A binder for this site on the twitching motility protein PilT, from the PVC group, had to cover nonpolar side chains interspersed with lysine, arginine and aspartate. Burying nonpolar surface is generally favorable, but stripping water from nearby polar groups is costly unless they find new partners.

Target sequence: MAGGFPVRLLLDTSAVLHLAAGSLPPQATDVLRAGTPATISPVTPWELAIKVKGGKLTLPLPPLEYVISLTNRYRLAFSPASLDAPLLCAAADLPLIHRDPFDRILVATAIREQFAIVTPDRTIGSYPGVTTVW

Starting design, an 89-residue minibinder: SYLAAKLAEPGLTEQQKLHLLMLLFIEKQIERYPEEGKGMPGANENIADLYDYALDSIDVFADEDPAHQAFYDEIRAEVAKQYEEWKNQ

The two are predicted to dock like this:
Amino acid sequence: MAGGFPVRLLLDTSAVLHLAAGSLPPQATDVLRAGTPATISPVTPWELAIKVKGGKLTLPLPPLEYVISLTNRYRLAFSPASLDAPLLCAAADLPLIHRDPFDRILVATAIREQFAIVTPDRTIGSYPGVTTVW
Amino acid sequence: SYLAAKLAEPGLTEQQKLHLLMLLFIEKQIERYPEEGKGMPGANENIADLYDYALDSIDVFADEDPAHQAFYDEIRAEVAKQYEEWKNQ
Repeated sequence: MAGGFPVRLLLDTSAVLHLAAGSLPPQATDVLRAGTPATISPVTPWELAIKVKGGKLTLPLPPLEYVISLTNRYRLAFSPASLDAPLLCAAADLPLIHRDPFDRILVATAIREQFAIVTPDRTIGSYPGVTTVW
Repeated sequence: SYLAAKLAEPGLTEQQKLHLLMLLFIEKQIERYPEEGKGMPGANENIADLYDYALDSIDVFADEDPAHQAFYDEIRAEVAKQYEEWKNQ
């Protein structure tokens, strides 16, 4: 955004984990410190639960409890965007630029609701109509 | 497909409907990979990851919905069967 910060942010799961670890890069940190409204998708605690169940991730708390603690600590909100059949169809129809089903849902959400996505994943920025922060 | 027929059944809870929609989303991604993922490195690994996500999600939803274990057992068996068939192609 020329001369300004994005209006609303949507953190992907990696960004949430970076926030918790204190390892967000300067651009993402600056946007959050500027008071830009920051949200987490309701699918994020679900993605974490699946990854923990599958042995691909270890968390210090049960996944939902962990996410709730982060929203309280960092004053984040869950996004009000509904997870409905039209959104899931839009995510399914996205070009196969990114393969992760949860990231595709986030991209579709960001396009519909005009969020900027906080993510370390450069591939997400390749979708038309998507603005990323990192 | 099996998941689409399942979603059309009467009497599903909202949680069951949401999970079936997510599984249908994953199923559509799996169906697109053979054509649209042609020439992409790791296509077989990506399809395997999608089946793993589907099975793990069923376990997560089953843990949170003990009243409907038979529903999740049936879906798990079908997804696992599809995964084994895919592996053996």

All structures and outcomes were computational predictions, not measurements. The starting design could not be placed confidently on the target. Each mutant was made from, and compared with, the best design so far, called the working design.

## Mutant 1

With L to I at position 50, the binder was predicted to match the working design. The isoleucine, in helix 3, rested against target P101, but this rearrangement of a nonpolar side chain brought no advantage, and leucine stayed.

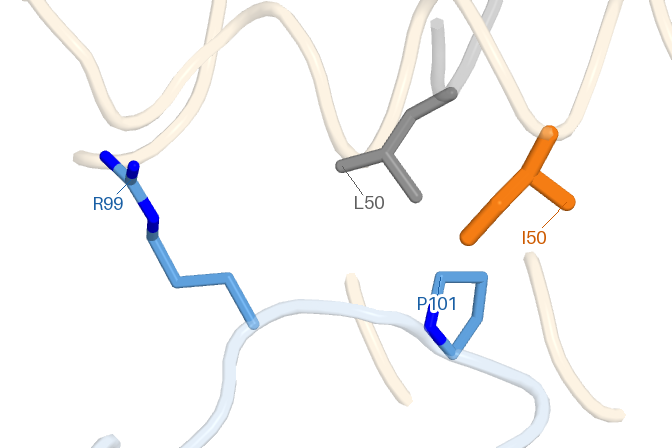
L to I at position 50 near target R99 and P101, with the old side chain gray, the new one orange and target residues blue. Here and below, any dashes link polar atoms that lie close in one sampled model; a bond that most other predictions lack is treated as absent in the text.

## Mutant 2

Changing D to E at position 52 left the predicted hold neither tighter nor looser. The longer helix 3 side chain kept its charge and found no lasting partner on the target. The edit was dropped.

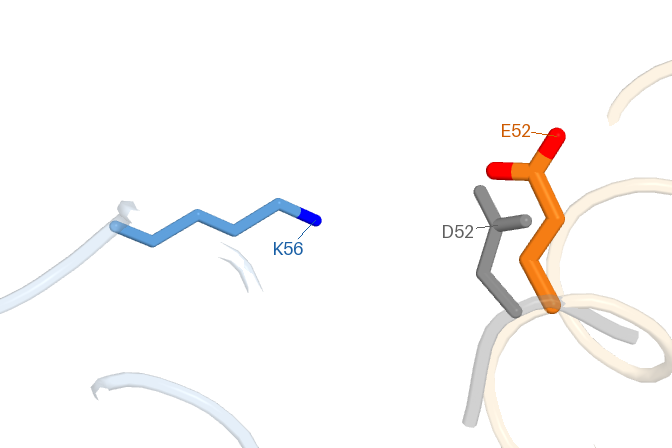
D to E at position 52, with target K56.

## Mutant 3

With Y to Q at position 53 and F to Y at position 61, predicted binding suffered. Both edits made helix 3 more polar, but the binder's placement remained uncertain, so no contacts explained the decline. Neither was kept.

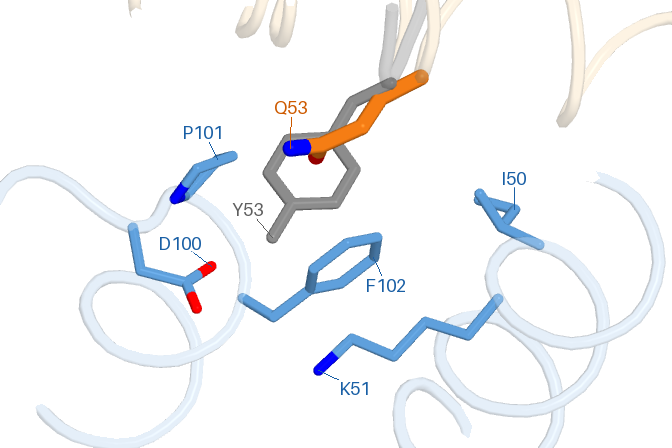
Y to Q at position 53, with target I50, P101 and F102.

## Mutant 4

M to N at position 22 and Y to L at position 33 worsened computed binding. These helix 2 edits removed a flexible nonpolar chain and an aromatic ring, but without a reliable pose the cause was unclear. Both were discarded.

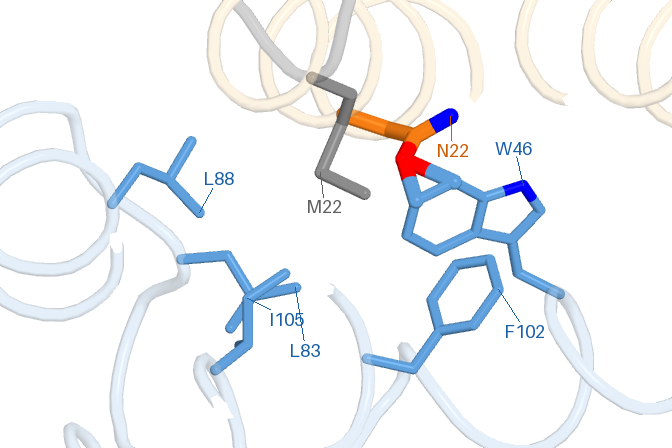
M to N at position 22, with target W46, L83 and I105.

## Mutant 5

The predicted effect of F to Y at position 25 on affinity was strongly beneficial. The binder now took a confident pose, with this helix 2 ring nestled among target L88, A91, A92, P101 and I105. The tyrosine also hydrogen-bonded to the P101 backbone, suggesting that its added hydroxyl fixed the ring within the nonpolar patch. This mutant became the working design.

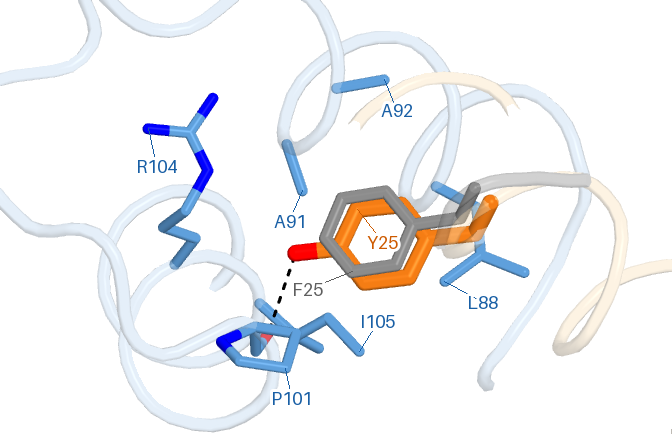
F to Y at position 25, with target L88, A91, A92, P101 and I105.

## Mutant 6

L to I at position 18, R to Q at position 32, L to M at position 50 and F to V at position 61 brought a steep decline in expected affinity. The pose became uncertain. Binder R32 had hydrogen-bonded to the backbone of target A92 and L94, which the shorter glutamine may not have reached, though no edit could be blamed individually. All were rejected.

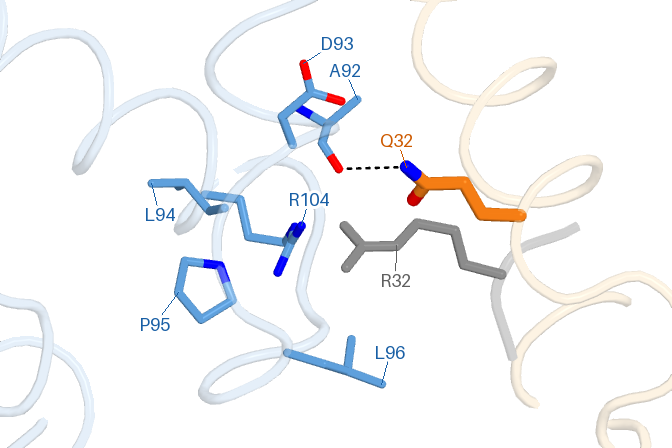
R to Q at position 32, with target A92, L94, L96 and R104.

## Mutant 7

With Q to L at position 29, the binder was predicted to outperform the working design, and replaced it. The helix 2 glutamine had hydrogen-bonded to target R104, whereas leucine packed against A92, P101 and R104. The added nonpolar contact apparently outweighed losing both that bond and the one between binder N46 and target R99.

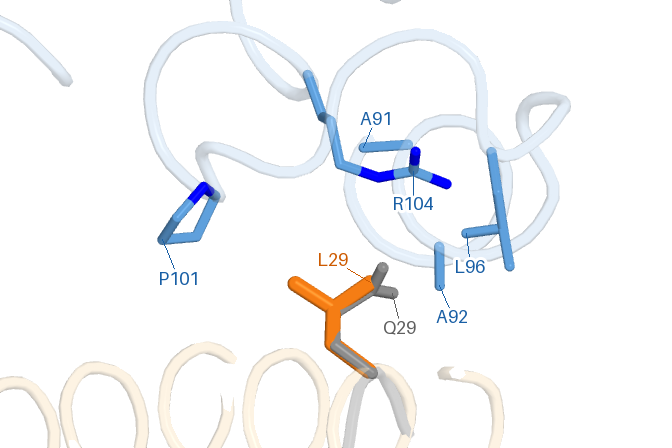
Q to L at position 29, with target A92, P101 and R104.

## Mutant 8

Changing L to V at position 29, Y to T at position 33, and D to G at positions 49 and 56 made the modelled hold far looser. Valine reached only target R104, while threonine merely grazed L96 and R99 and lacked tyrosine's bond to the R99 backbone. The glycines may also have destabilized helix 3. A new hydrogen bond from binder Y53 to target D100 did not rescue the set.

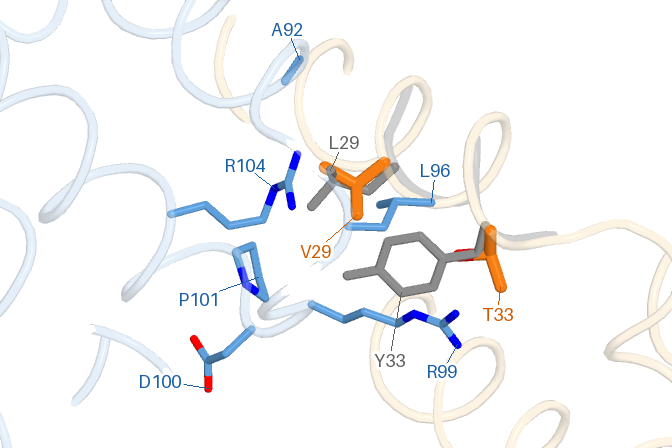
Y to T at position 33 and L to V at position 29, with target L96, R99, P101 and R104.

## Mutant 9

With L to W at position 29 and V to F at position 60, predicted binding suffered badly. Tryptophan lay against target R99 and R104, and phenylalanine lost valine's contacts with A49, I50 and K53. The pose shifted, perhaps to accommodate the bulkier rings, and binder R32 traded its backbone bonds for a salt bridge with target D93. Neither edit was retained.

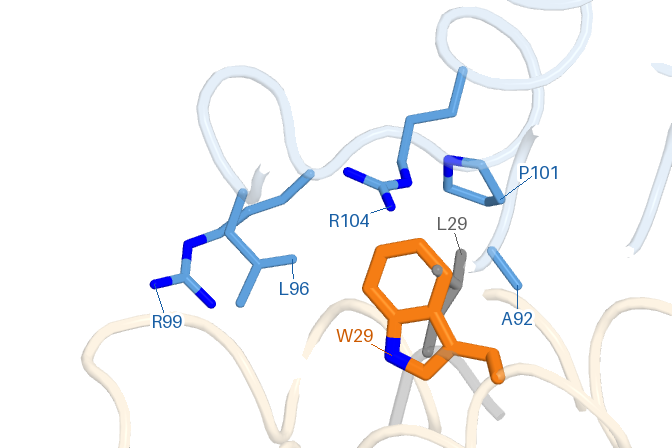
L to W at position 29, with target A92, R99, P101 and R104.

## Mutant 10

I to L at position 26, G to Q at position 37, N to D at position 44 and V to I at position 60 improved computed binding. On helix 2, leucine newly engaged target W46 and P101, glutamine hydrogen-bonded to target R99, and binder Y33 gained a bond to target R104. Isoleucine preserved packing on target A49, I50 and K53, while aspartate made no steady contact. All were carried forward, their contributions unresolved.

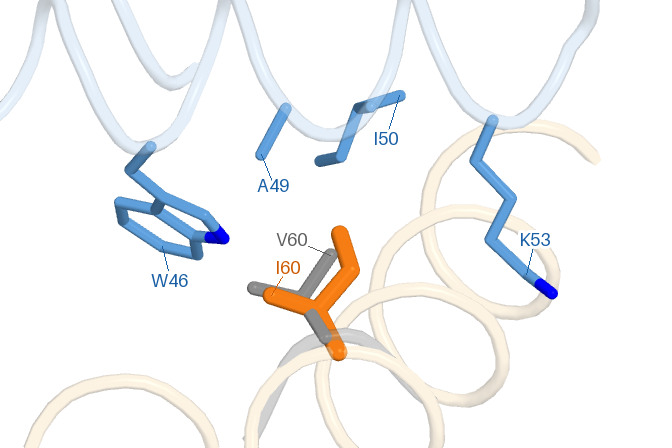
V to I at position 60, with target A49, I50 and K53.

## Mutant 11

The expected effect of L to F at position 18, L to M at position 50, Y to L at position 53 and S to F at position 57 was detrimental to affinity. Both phenylalanines packed against target W46, but serine's hydrogen bond to it disappeared. Position 53 lost target I50, and binder Y33 lost target R104. The extra packing seemingly failed to repay these losses, and the set was dropped.

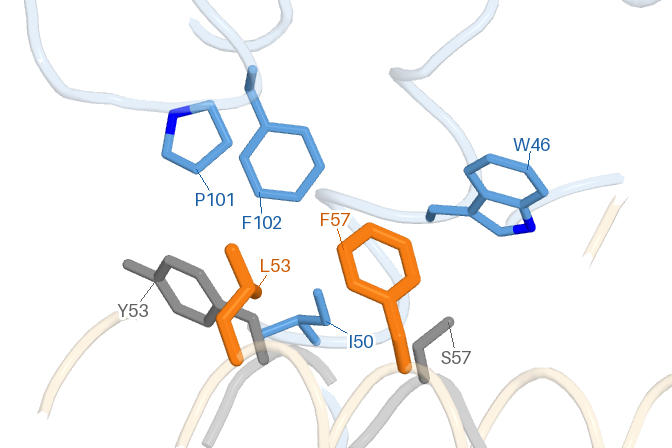
Y to L at position 53 and S to F at position 57, with target W46, I50 and F102.

## Mutant 12

Y to M at position 25 caused a large decline in predicted affinity. Methionine still touched most of the nonpolar patch but lost target A91 and the P101 backbone bond. Binder Y33 and Q37 also lost their bonds to target R104 and R99, respectively, suggesting that tyrosine helped position helix 2. Tyrosine stayed.

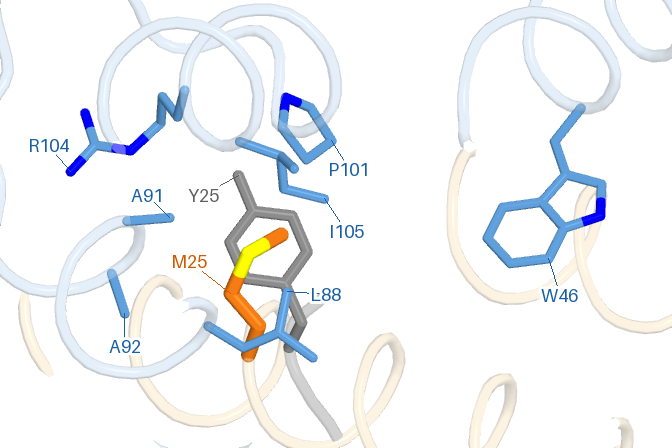
Y to M at position 25, with target L88, A91, P101 and I105.

## Mutant 13

With L to A at position 29 and I to V at position 60, the binder was predicted to underperform the working design by far, and was rejected. No dependable pose remained. Valine had served at position 60 earlier, so the likelier cause was alanine's inability to cover target A92, P101 and R104.

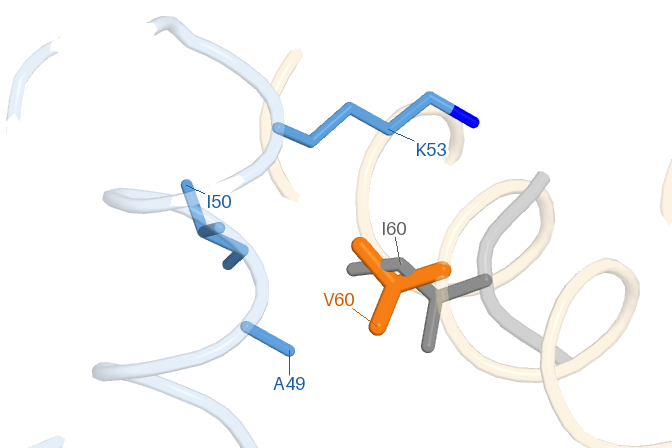
I to V at position 60, with target A49, I50 and K53.

## Mutant 14

Changing Y to F at position 25 and L to Y at position 29 greatly loosened the predicted hold. The binder could no longer be placed confidently. Phenylalanine lacked the hydroxyl for bonding to target P101, and a ring at position 29 may have crowded the interface. Both were discarded.

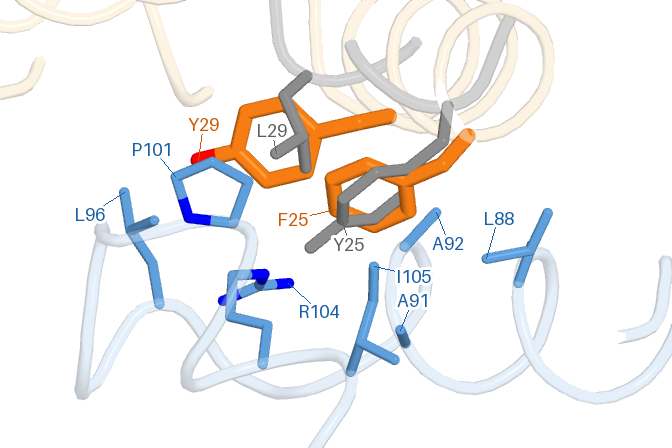
Y to F at position 25 and L to Y at position 29, with target A92, P101 and R104.

## Mutant 15

With Y to L at position 25, modelled binding suffered severely. The pose became unreliable, plausibly because leucine offered neither tyrosine's reach across the patch nor a donor for the target P101 backbone. The working design was unchanged.

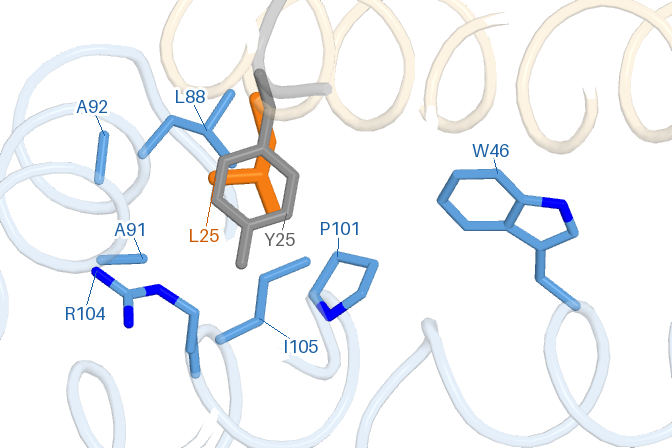
Y to L at position 25, with target L88, A92, P101 and I105.

## Mutant 16

L to W at position 50 worsened predicted binding. Tryptophan kept contact with target P101 and added R99. However, binder Y33 lost its packing on target L96 and its bonds to R104 and the R99 backbone, gaining a different bond to R99. The large ring probably disturbed this neighbor, and it was not kept.

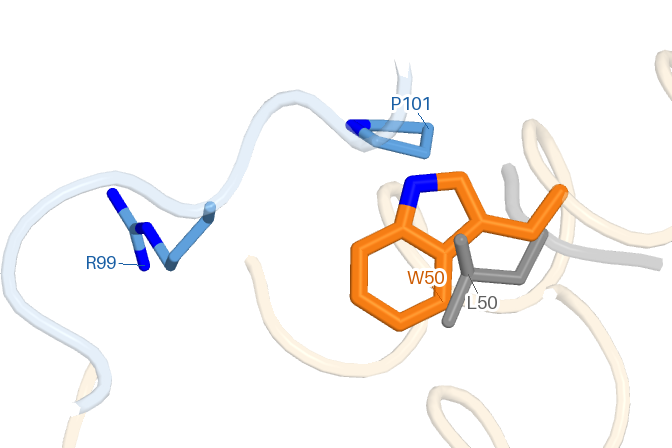
L to W at position 50, with target R99 and P101.

## Mutant 17

Essentially no effect on affinity was expected from L to Y at position 21. Either helix 2 side chain lay against target A85, so the ring found no new partner. Elsewhere, binder S57 gained packing on target W46, while binder Y33 lost target R104. Leucine remained.

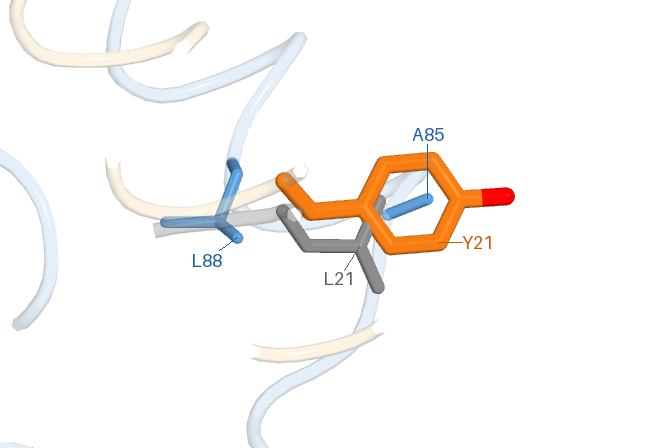
L to Y at position 21, with target A85 and L88.

## Mutant 18

Y to E at position 25, R to S at position 32, Q to Y at position 37 and Y to F at position 53 produced a sharp decline in computed affinity. The pose was no longer credible. The set replaced hydrogen-bonding side chains along helix 2 and put a charge where tyrosine had met nonpolar surface, either of which could have contributed. None was kept.

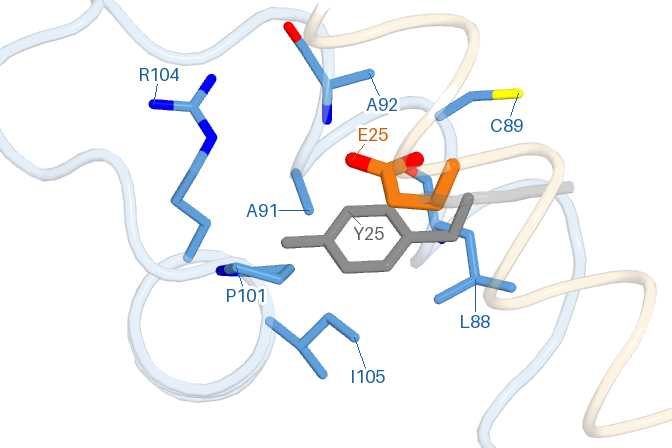
Y to E at position 25, with target L88, A92, P101 and I105.

## Mutant 19

With D to L at position 56 and Q to E at position 82, the binder was predicted to outperform the working design. Leucine extended the helix 3 packing from target K53 to G54, and the salt bridge to that lysine passed from binder D59 to D63. Position 82, in helix 4, had no steady target contact, making leucine the likelier, though unproven, contributor. Both edits were kept.

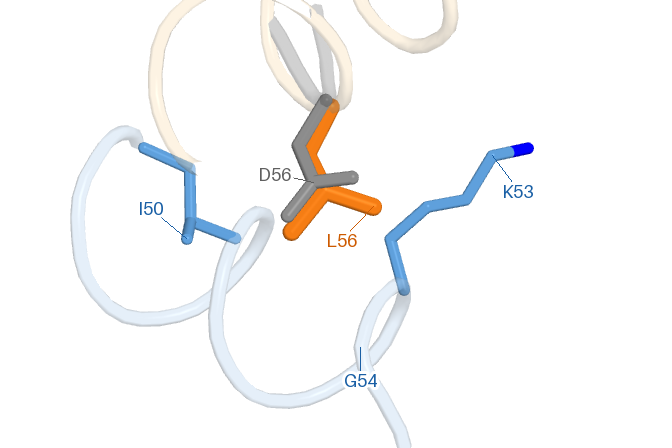
D to L at position 56, with target I50, K53 and G54.

## The resulting design

Mutant 19 was the best overall, with a confident interface and far better predicted binding than the start. It carried the new binder residues Y25, L26, L29, Q37, D44, L56, I60 and E82.

Final sequence: SYLAAKLAEPGLTEQQKLHLLMLLYLEKLIERYPEEQKGMPGADENIADLYDYALLSIDIFADEDPAHQAFYDEIRAEVAKEYEEWKNQ

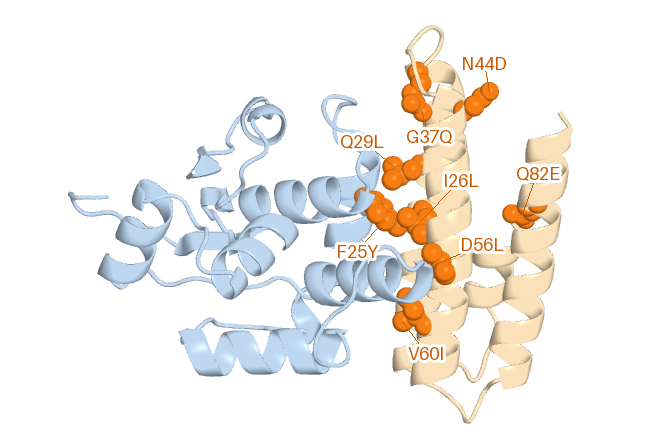
The final complex, with the target pale blue, the binder pale orange and side chains differing from the start as orange spheres.

Above all, the predictions favored tyrosine at position 25, covering the target's nonpolar patch around L88, A92 and I105 while bonding to the P101 backbone. They also favored leucine at position 29, against target P101 and R104. Support for binder R32, Y33 and Q37 as hydrogen-bond partners for the target's A92 to R104 stretch was less direct, coming from combined edits. The same held for L26 beside target W46, and for aliphatic side chains at positions 56 and 60 along target A49 to G54. Binder L50 and Y53 added cover over target P101, and binder S57 hydrogen-bonded to target W46.

The predictions disfavored every alternative tried at position 25, tryptophan at position 50, and sets that shrank position 29 or made it aromatic. Overall, they favored nonpolar side chains sized to their sites, combined with hydrogen bonds to the target's backbone, over added bulk.